The starting design is a 64-residue minibinder with two helices joined by a loop, lying against a largely helical bacterial lipoprotein. Every structure and binding effect here comes from computer prediction, and none has been measured.

Target sequence: MKKFILVLGASCLLAGCGSQNLAPLEDKTTKLRDNNHQLKLDIQQLNEDISNQKSKIAGLQQDKENSKKTSSNKLKIKNLKASSDYYDKIANAIGDYRNVESDVSKNKGKKDVQDKLDKISNEIDEAYSKYKSSIDSDSKSEEDKQKRKEISKFDKDLSSAMDKIRNGYQSKDSKQIKKGQQKLATVSSNIS

Starting binder: RDRDRDRDRDRDRDRRARRAREQLEQEKAIDEIKTQRAKVLLNPSKSSDPVYRKIFKALAKMAL

The binder's first helix runs along the target from Asn66 to Asp88, while its second sits against target residues including Ile90, Ile94, Phe154 and Leu184. Each mutant is compared with the parent, meaning the best design so far.

Can you tell whether p.Gln23Asn compromises binding? Binder Gln23, in the first helix, hydrogen-bonds to the backbone of target Asn66 and rests against Lys69. Predicted binding is intact, though no better, so the parent stays. The shorter amide keeps Lys69 and bonds to Thr70 instead, apparently an even trade.

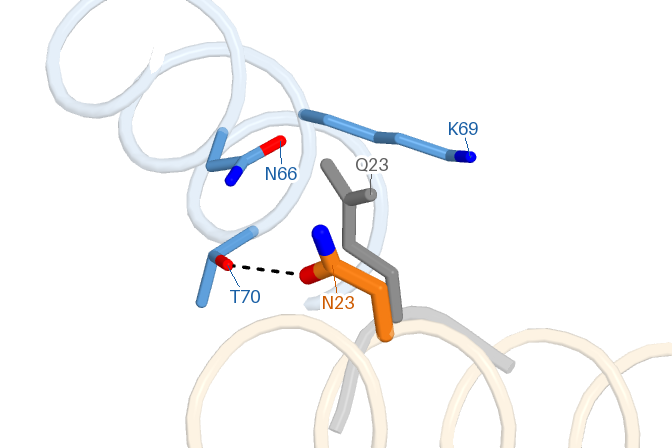
The p.Gln23Asn site with target Asn66, Lys69 and Thr70, showing the old side chain in gray, the new one in orange and target residues in blue. These views use one predicted model apiece and draw its polar contacts as dashes; the text counts only contacts that most of the models share.

True or false: p.Val51Phe binds less tightly than the parent? Binder Val51, in the second helix, touches target Ala185. True, according to the prediction. The ring finds no partner beyond Ala185, while binder Tyr52 and Ile55 lose contact with target Glu101 and Val187, respectively. The extra bulk may unsettle its neighbors.

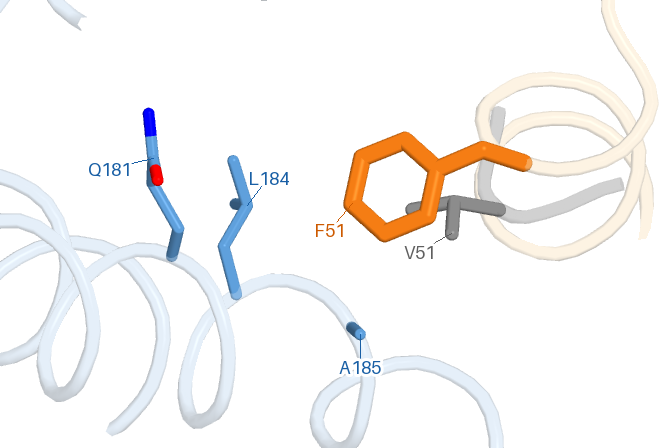
The p.Val51Phe site with target Gln181, Leu184 and Ala185.

Is there any binding penalty from p.Arg37Met with p.Leu41Lys? Both first-helix residues lean on target Tyr87, and Arg37 also touches Ser84 and forms a salt bridge with Asp88. Yes, a penalty is predicted. Met37 keeps the packing but cannot pair with Asp88, and Lys41 takes over that bridge while leaving Tyr87. Moving the charge may cost useful packing, though neither substitution can be blamed alone.

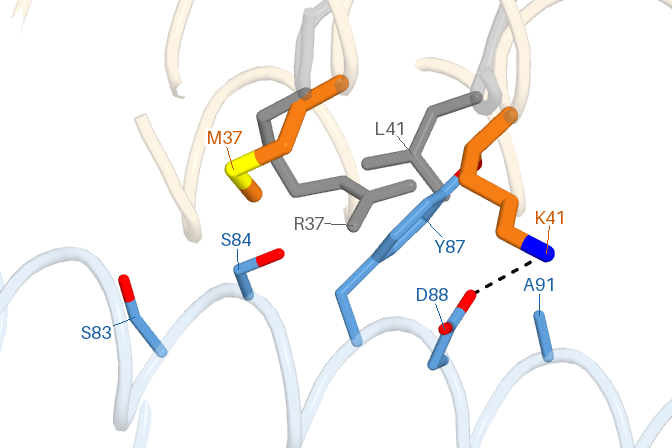
The p.Arg37Met and p.Leu41Lys sites with target Ser84, Tyr87 and Asp88.

Suppose we swap in p.Ala58Glu, where the second helix meets target Ser188 and Ile191. Would that be an upgrade? Yes, a predicted upgrade, and this mutant becomes the parent. Glu58 lies against target Phe154 and Ser188 and hydrogen-bonds to Ser189, including its backbone. The likely advantage is a carboxylate that accepts hydrogen bonds, which alanine's methyl group cannot do.

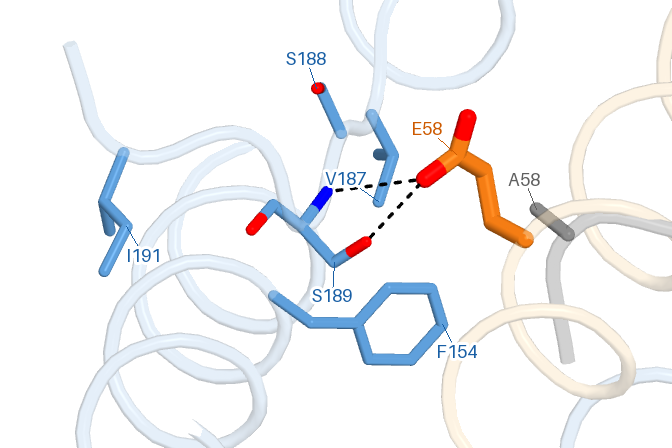
The p.Ala58Glu site with target Phe154, Ser188, Ser189 and Ile191.

In which direction does p.Lys61Arg push binding? Binder Lys61, a turn further along, hydrogen-bonds to target Ser189 and Asn190. Predicted binding stays put, and so does the parent. Arginine keeps Ser189 and exchanges Asn190 for a salt bridge with Glu150, while binder Arg15 loses its bridge to target Asp63. The gains and losses seem to cancel.

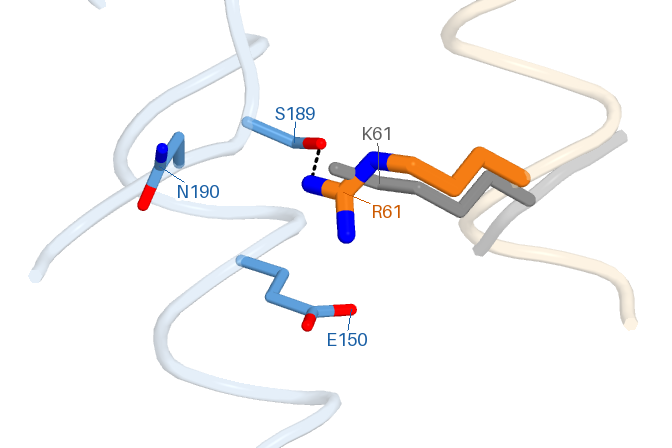
The p.Lys61Arg site with target Glu150, Ser189 and Asn190.

Does p.Ile30Glu with p.Met62Leu help, hurt or do neither? Binder Ile30 nestles against target Lys76, Ile77 and Leu80. Met62 contacts target Tyr87, Glu150, Ile151, Phe154 and Ser189, and its backbone bonds to Tyr87 and Lys147. The pair hurts predicted binding badly. The binder adopts another pose, with Glu30 only grazing target Ser84 and Leu62 lacking a stable partner. A charge on a greasy patch is a plausible cause, but this mutant cannot separate the two substitutions.

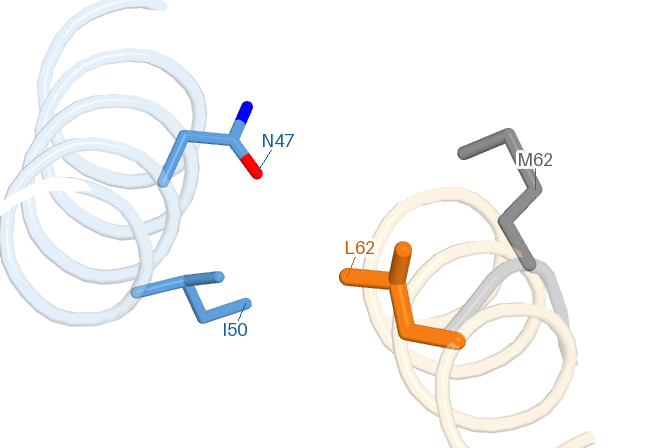
The p.Met62Leu site with target Asn47 and Ile50, with the parent overlaid on the mutant's pose.

Can you tell whether p.Ala63Lys compromises binding? Binder Ala63, near the end of the second helix, sits against target Tyr87. Yes, predicted binding is compromised. The pose changes, and Lys63 makes no lasting contact. A long, charged side chain may not fit where a methyl group lay against the ring.

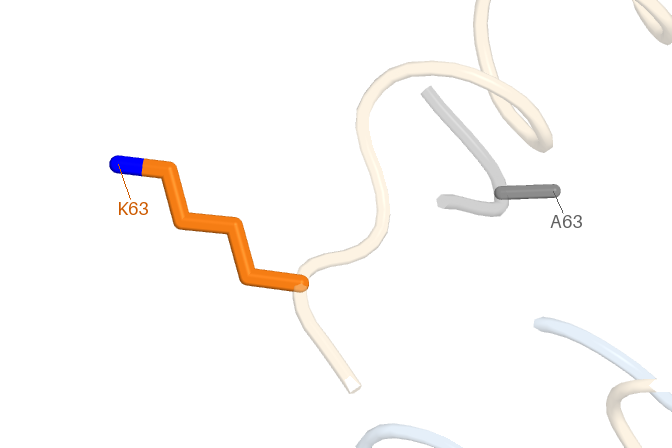
The p.Ala63Lys site with the parent overlaid on the mutant's pose and no target residue near enough to draw.

True or false: p.Glu58Gln binds less tightly than the parent? Binder Glu58 rests on target Phe154 and Ser188 and hydrogen-bonds to Ser189. True, the predicted grip is weaker. Gln58 touches Ser188 and Ile191, as alanine did, and lets go of Phe154 and Ser189. Since glutamine is nearly the same size as glutamate, the carboxylate itself appears to matter.

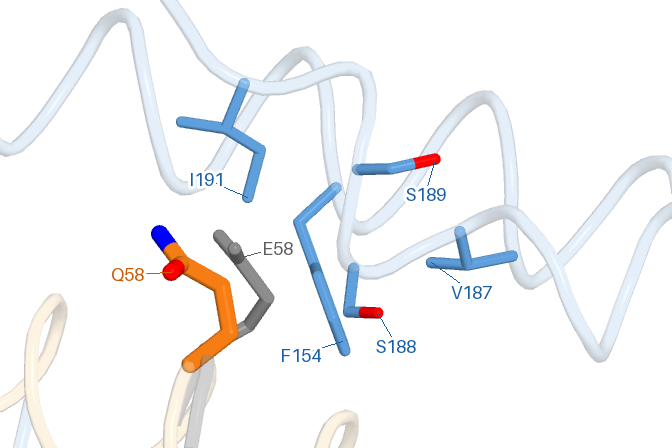
The p.Glu58Gln site with target Phe154, Ser188, Ser189 and Ile191.

Is there any penalty from p.Arg5Pro? Binder Arg5, early in the first helix, only brushes target Asn52. None is predicted, and no bonus either, so the parent is unchanged. Pro5 has no persistent target contact. Proline disrupts helices, but this position is probably too peripheral for that to matter.

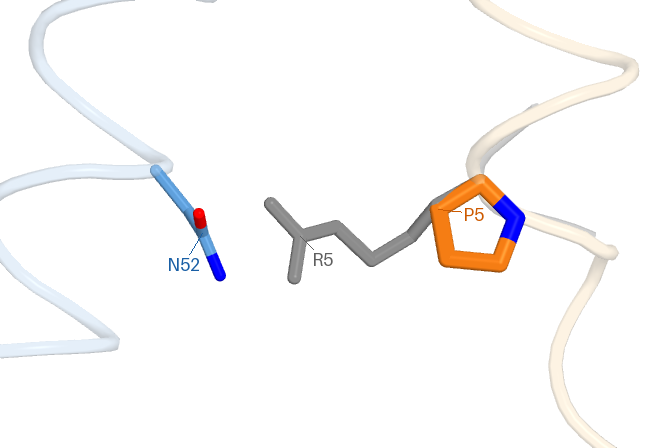
The p.Arg5Pro site with target Asn52.

Would swapping in p.Tyr52Trp and p.Leu59Met be an upgrade? In the second helix, Tyr52 lies against target Ile94, Tyr97, Arg98 and Glu101, hydrogen-bonding to the last, while Leu59 meets Ile90 and Phe154. No, it is a steep predicted downgrade. The mutant cannot be placed on the target with confidence, so there are no contacts to interpret. A larger ring or a more flexible chain could spoil the fit, and either or both may be responsible.

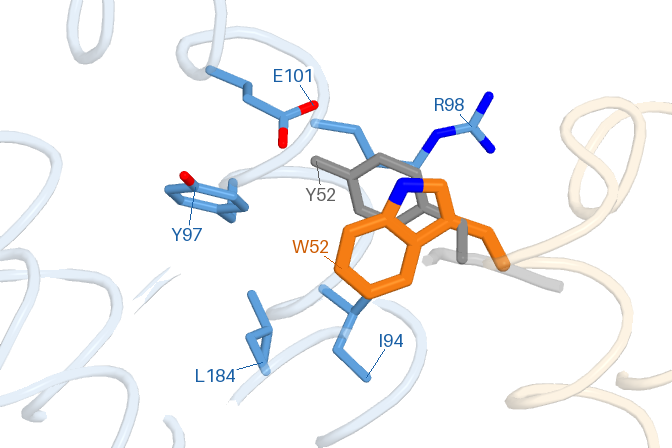
The p.Tyr52Trp site with target Ile94, Tyr97, Arg98 and Glu101.

Which way does p.Ala29Glu push binding? Binder Ala29, in the first helix, hardly reaches target Ile77. Predicted binding goes up, and this mutant is the new parent. Glu29 packs against Ile77 and forms a salt bridge with target Lys81. Glutamate probably suits the spot because its carbon stem can cover a hydrophobic neighbor while its tip meets a positive charge.

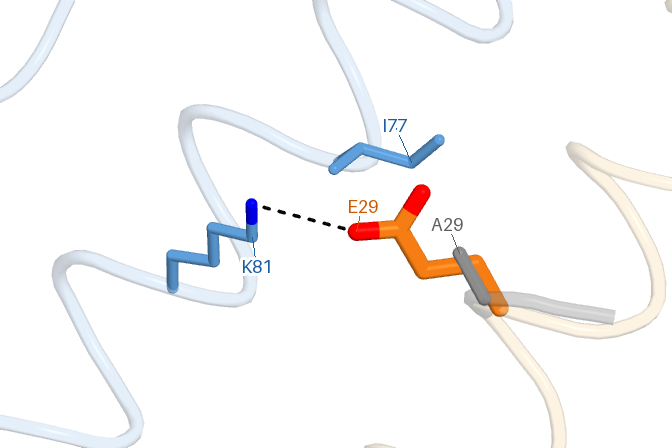
The p.Ala29Glu site with target Ile77 and Lys81.

How would you rate p.Met62Leu alone: helpful, harmful or neutral? Binder Met62 still sits among target Tyr87, Lys147, Glu150, Ile151, Phe154 and Ser189. It is harmful in the prediction. Leu62 keeps most of these partners but loses both the packing and the backbone bond with Tyr87. Methionine's longer, unbranched chain may span this site better.

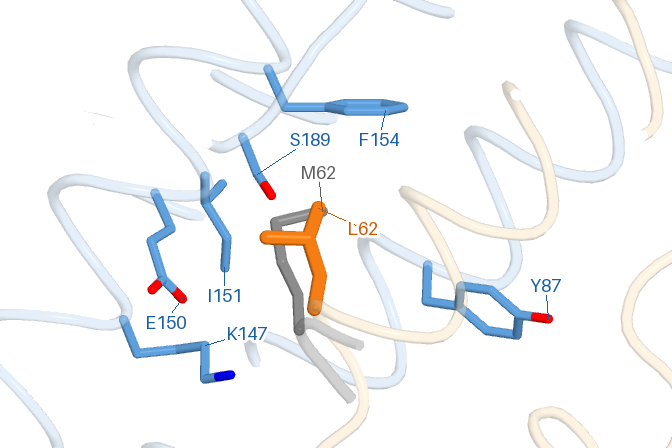
The p.Met62Leu site with target Tyr87, Lys147, Ile151 and Phe154.

Can you tell whether p.Arg19Met together with p.Met62Leu compromises binding? Binder Arg19, in the first helix, forms a salt bridge with target Asp63, and Met62 has the partners just described. No, predicted binding holds about level, and the parent stays. Met19 touches target Asn66, binder Arg16 picks up target Gly59 and Asp63, and this time Leu62 does rest on Tyr87. These contacts may offset leucine's cost, which seems to depend on context.

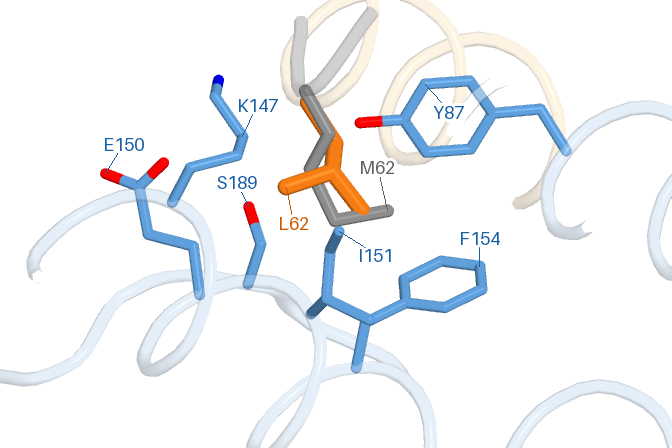
The p.Met62Leu site in the double mutant, with target Tyr87, Glu150, Ile151 and Phe154.

True or false: p.Asp10Glu binds less tightly than the parent? Binder Asp10, in the first helix, has no regular target partner. False; predicted binding is roughly equal, and the substitution is not kept. Glu10 finds no partner either, as expected for a conservative change away from the interface.

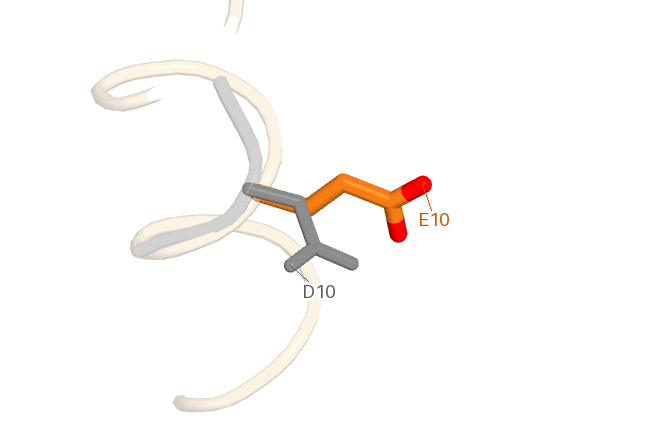
The p.Asp10Glu site, with no target residue near enough to draw.

Is there any penalty from p.Glu58Lys, which reverses the charge of the binder residue touching target Phe154 and Ser188 and bonding to Ser189? Yes, a heavy predicted penalty. Lys58 keeps the packing but loses the Ser189 hydrogen bonds, and binder Lys61 loses its bond to target Asn190. Lysine's amine cannot accept hydrogen bonds as a carboxylate does. Alongside alanine and glutamine, this suggests the site favors an acid.

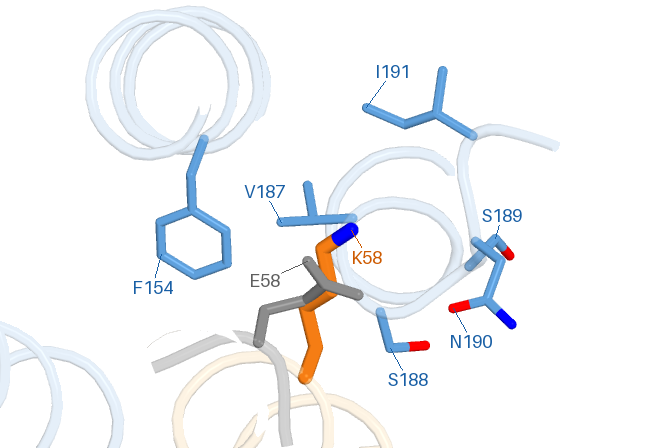
The p.Glu58Lys site with target Phe154, Ser188, Ser189 and Asn190.

Suppose we swap in p.Ile30Arg and p.Lys61Arg. Is that an upgrade? Binder Ile30 covers target Lys76, Ile77 and Leu80, and Lys61 now hydrogen-bonds to Asn190. No, a large downgrade is predicted. In a different pose, Arg30 bonds to target Ser84 and pairs with Asp85, while Arg61 has no firm contact. Since p.Lys61Arg alone was neutral in an earlier parent, suspicion falls on position 30, where both charged replacements have come with a changed pose.

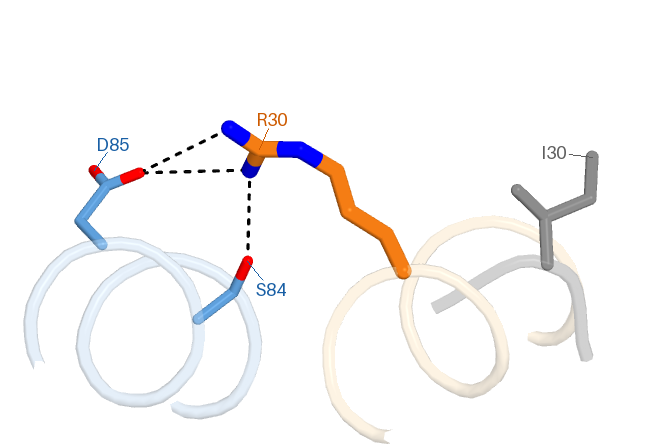
The p.Ile30Arg site with target Ser84 and Asp85, with the parent overlaid on the mutant's pose.

In which direction does p.Tyr52Gly push binding? In this parent, binder Tyr52 lies on target Ile94 and Arg98. Predicted binding goes down. Gly52 scarcely touches Arg98, and binder Phe56 also loses Ile94. Removing the ring probably leaves that hydrophobic surface uncovered, and glycine may loosen the helix too.

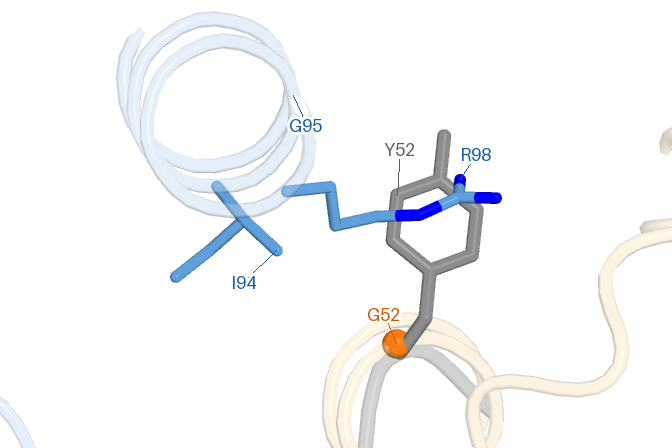
The p.Tyr52Gly site with target Ile94, Gly95 and Arg98.

Does p.Gln23Ile with p.Arg37Lys help, hurt or do neither? Binder Gln23 rests on target Lys69, while Arg37 now hydrogen-bonds to Ser83, Ser84 and the Leu80 backbone and leans on Tyr87. The pair helps predicted binding, and both substitutions are kept. Ile23 packs against target Asn66 and Lys69, and Lys37 lies on Ser84 and Tyr87 while restoring the Asp88 salt bridge. Binder Arg16 also replaces Arg19 in pairing with target Asp63. Added packing and charge pairing could both contribute, so neither substitution gets sole credit.

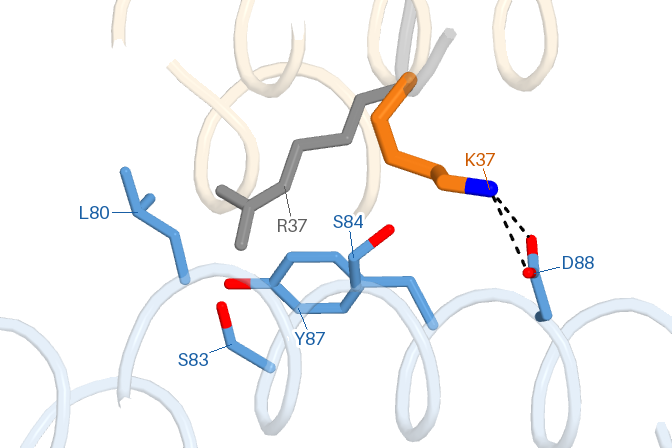
The p.Arg37Lys site with target Leu80, Ser83, Ser84, Tyr87 and Asp88.

That mutant is the best design overall. It carries p.Gln23Ile, p.Ala29Glu, p.Arg37Lys and p.Ala58Glu, and its predicted binding is far better than the starting design's, with a confidently modelled interface.

Final binder: RDRDRDRDRDRDRDRRARRAREILEQEKEIDEIKTQKAKVLLNPSKSSDPVYRKIFKELAKMAL

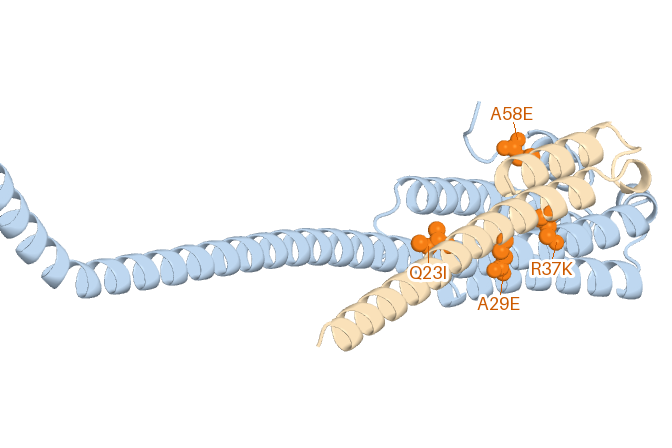
The final complex, with the target in pale blue, the binder in pale orange and side chains that differ from the start as orange spheres.

For this target, the predictions favor a well-fitted hydrophobic core. On the binder, that means Ile30 against target Ile77 and Leu80, Tyr52 over Ile94 and Arg98, Leu59 against Ile90 and Phe154, and Met62 between Tyr87 and Phe154, with a small Ala63 beside it. Around that core they favor glutamate at binder position 58 for target Ser189 and at 29 for target Lys81. Lysine at 37, facing target Asp88, and isoleucine at 23 are supported as a pair.

The predictions argue against glutamine and especially lysine at binder position 58, phenylalanine at 51, glycine at 52 and lysine at 63. Leucine at 62 is at best tolerated. A charge at 30, and tryptophan at 52 with methionine at 59, also look risky, though that evidence comes only from double mutants.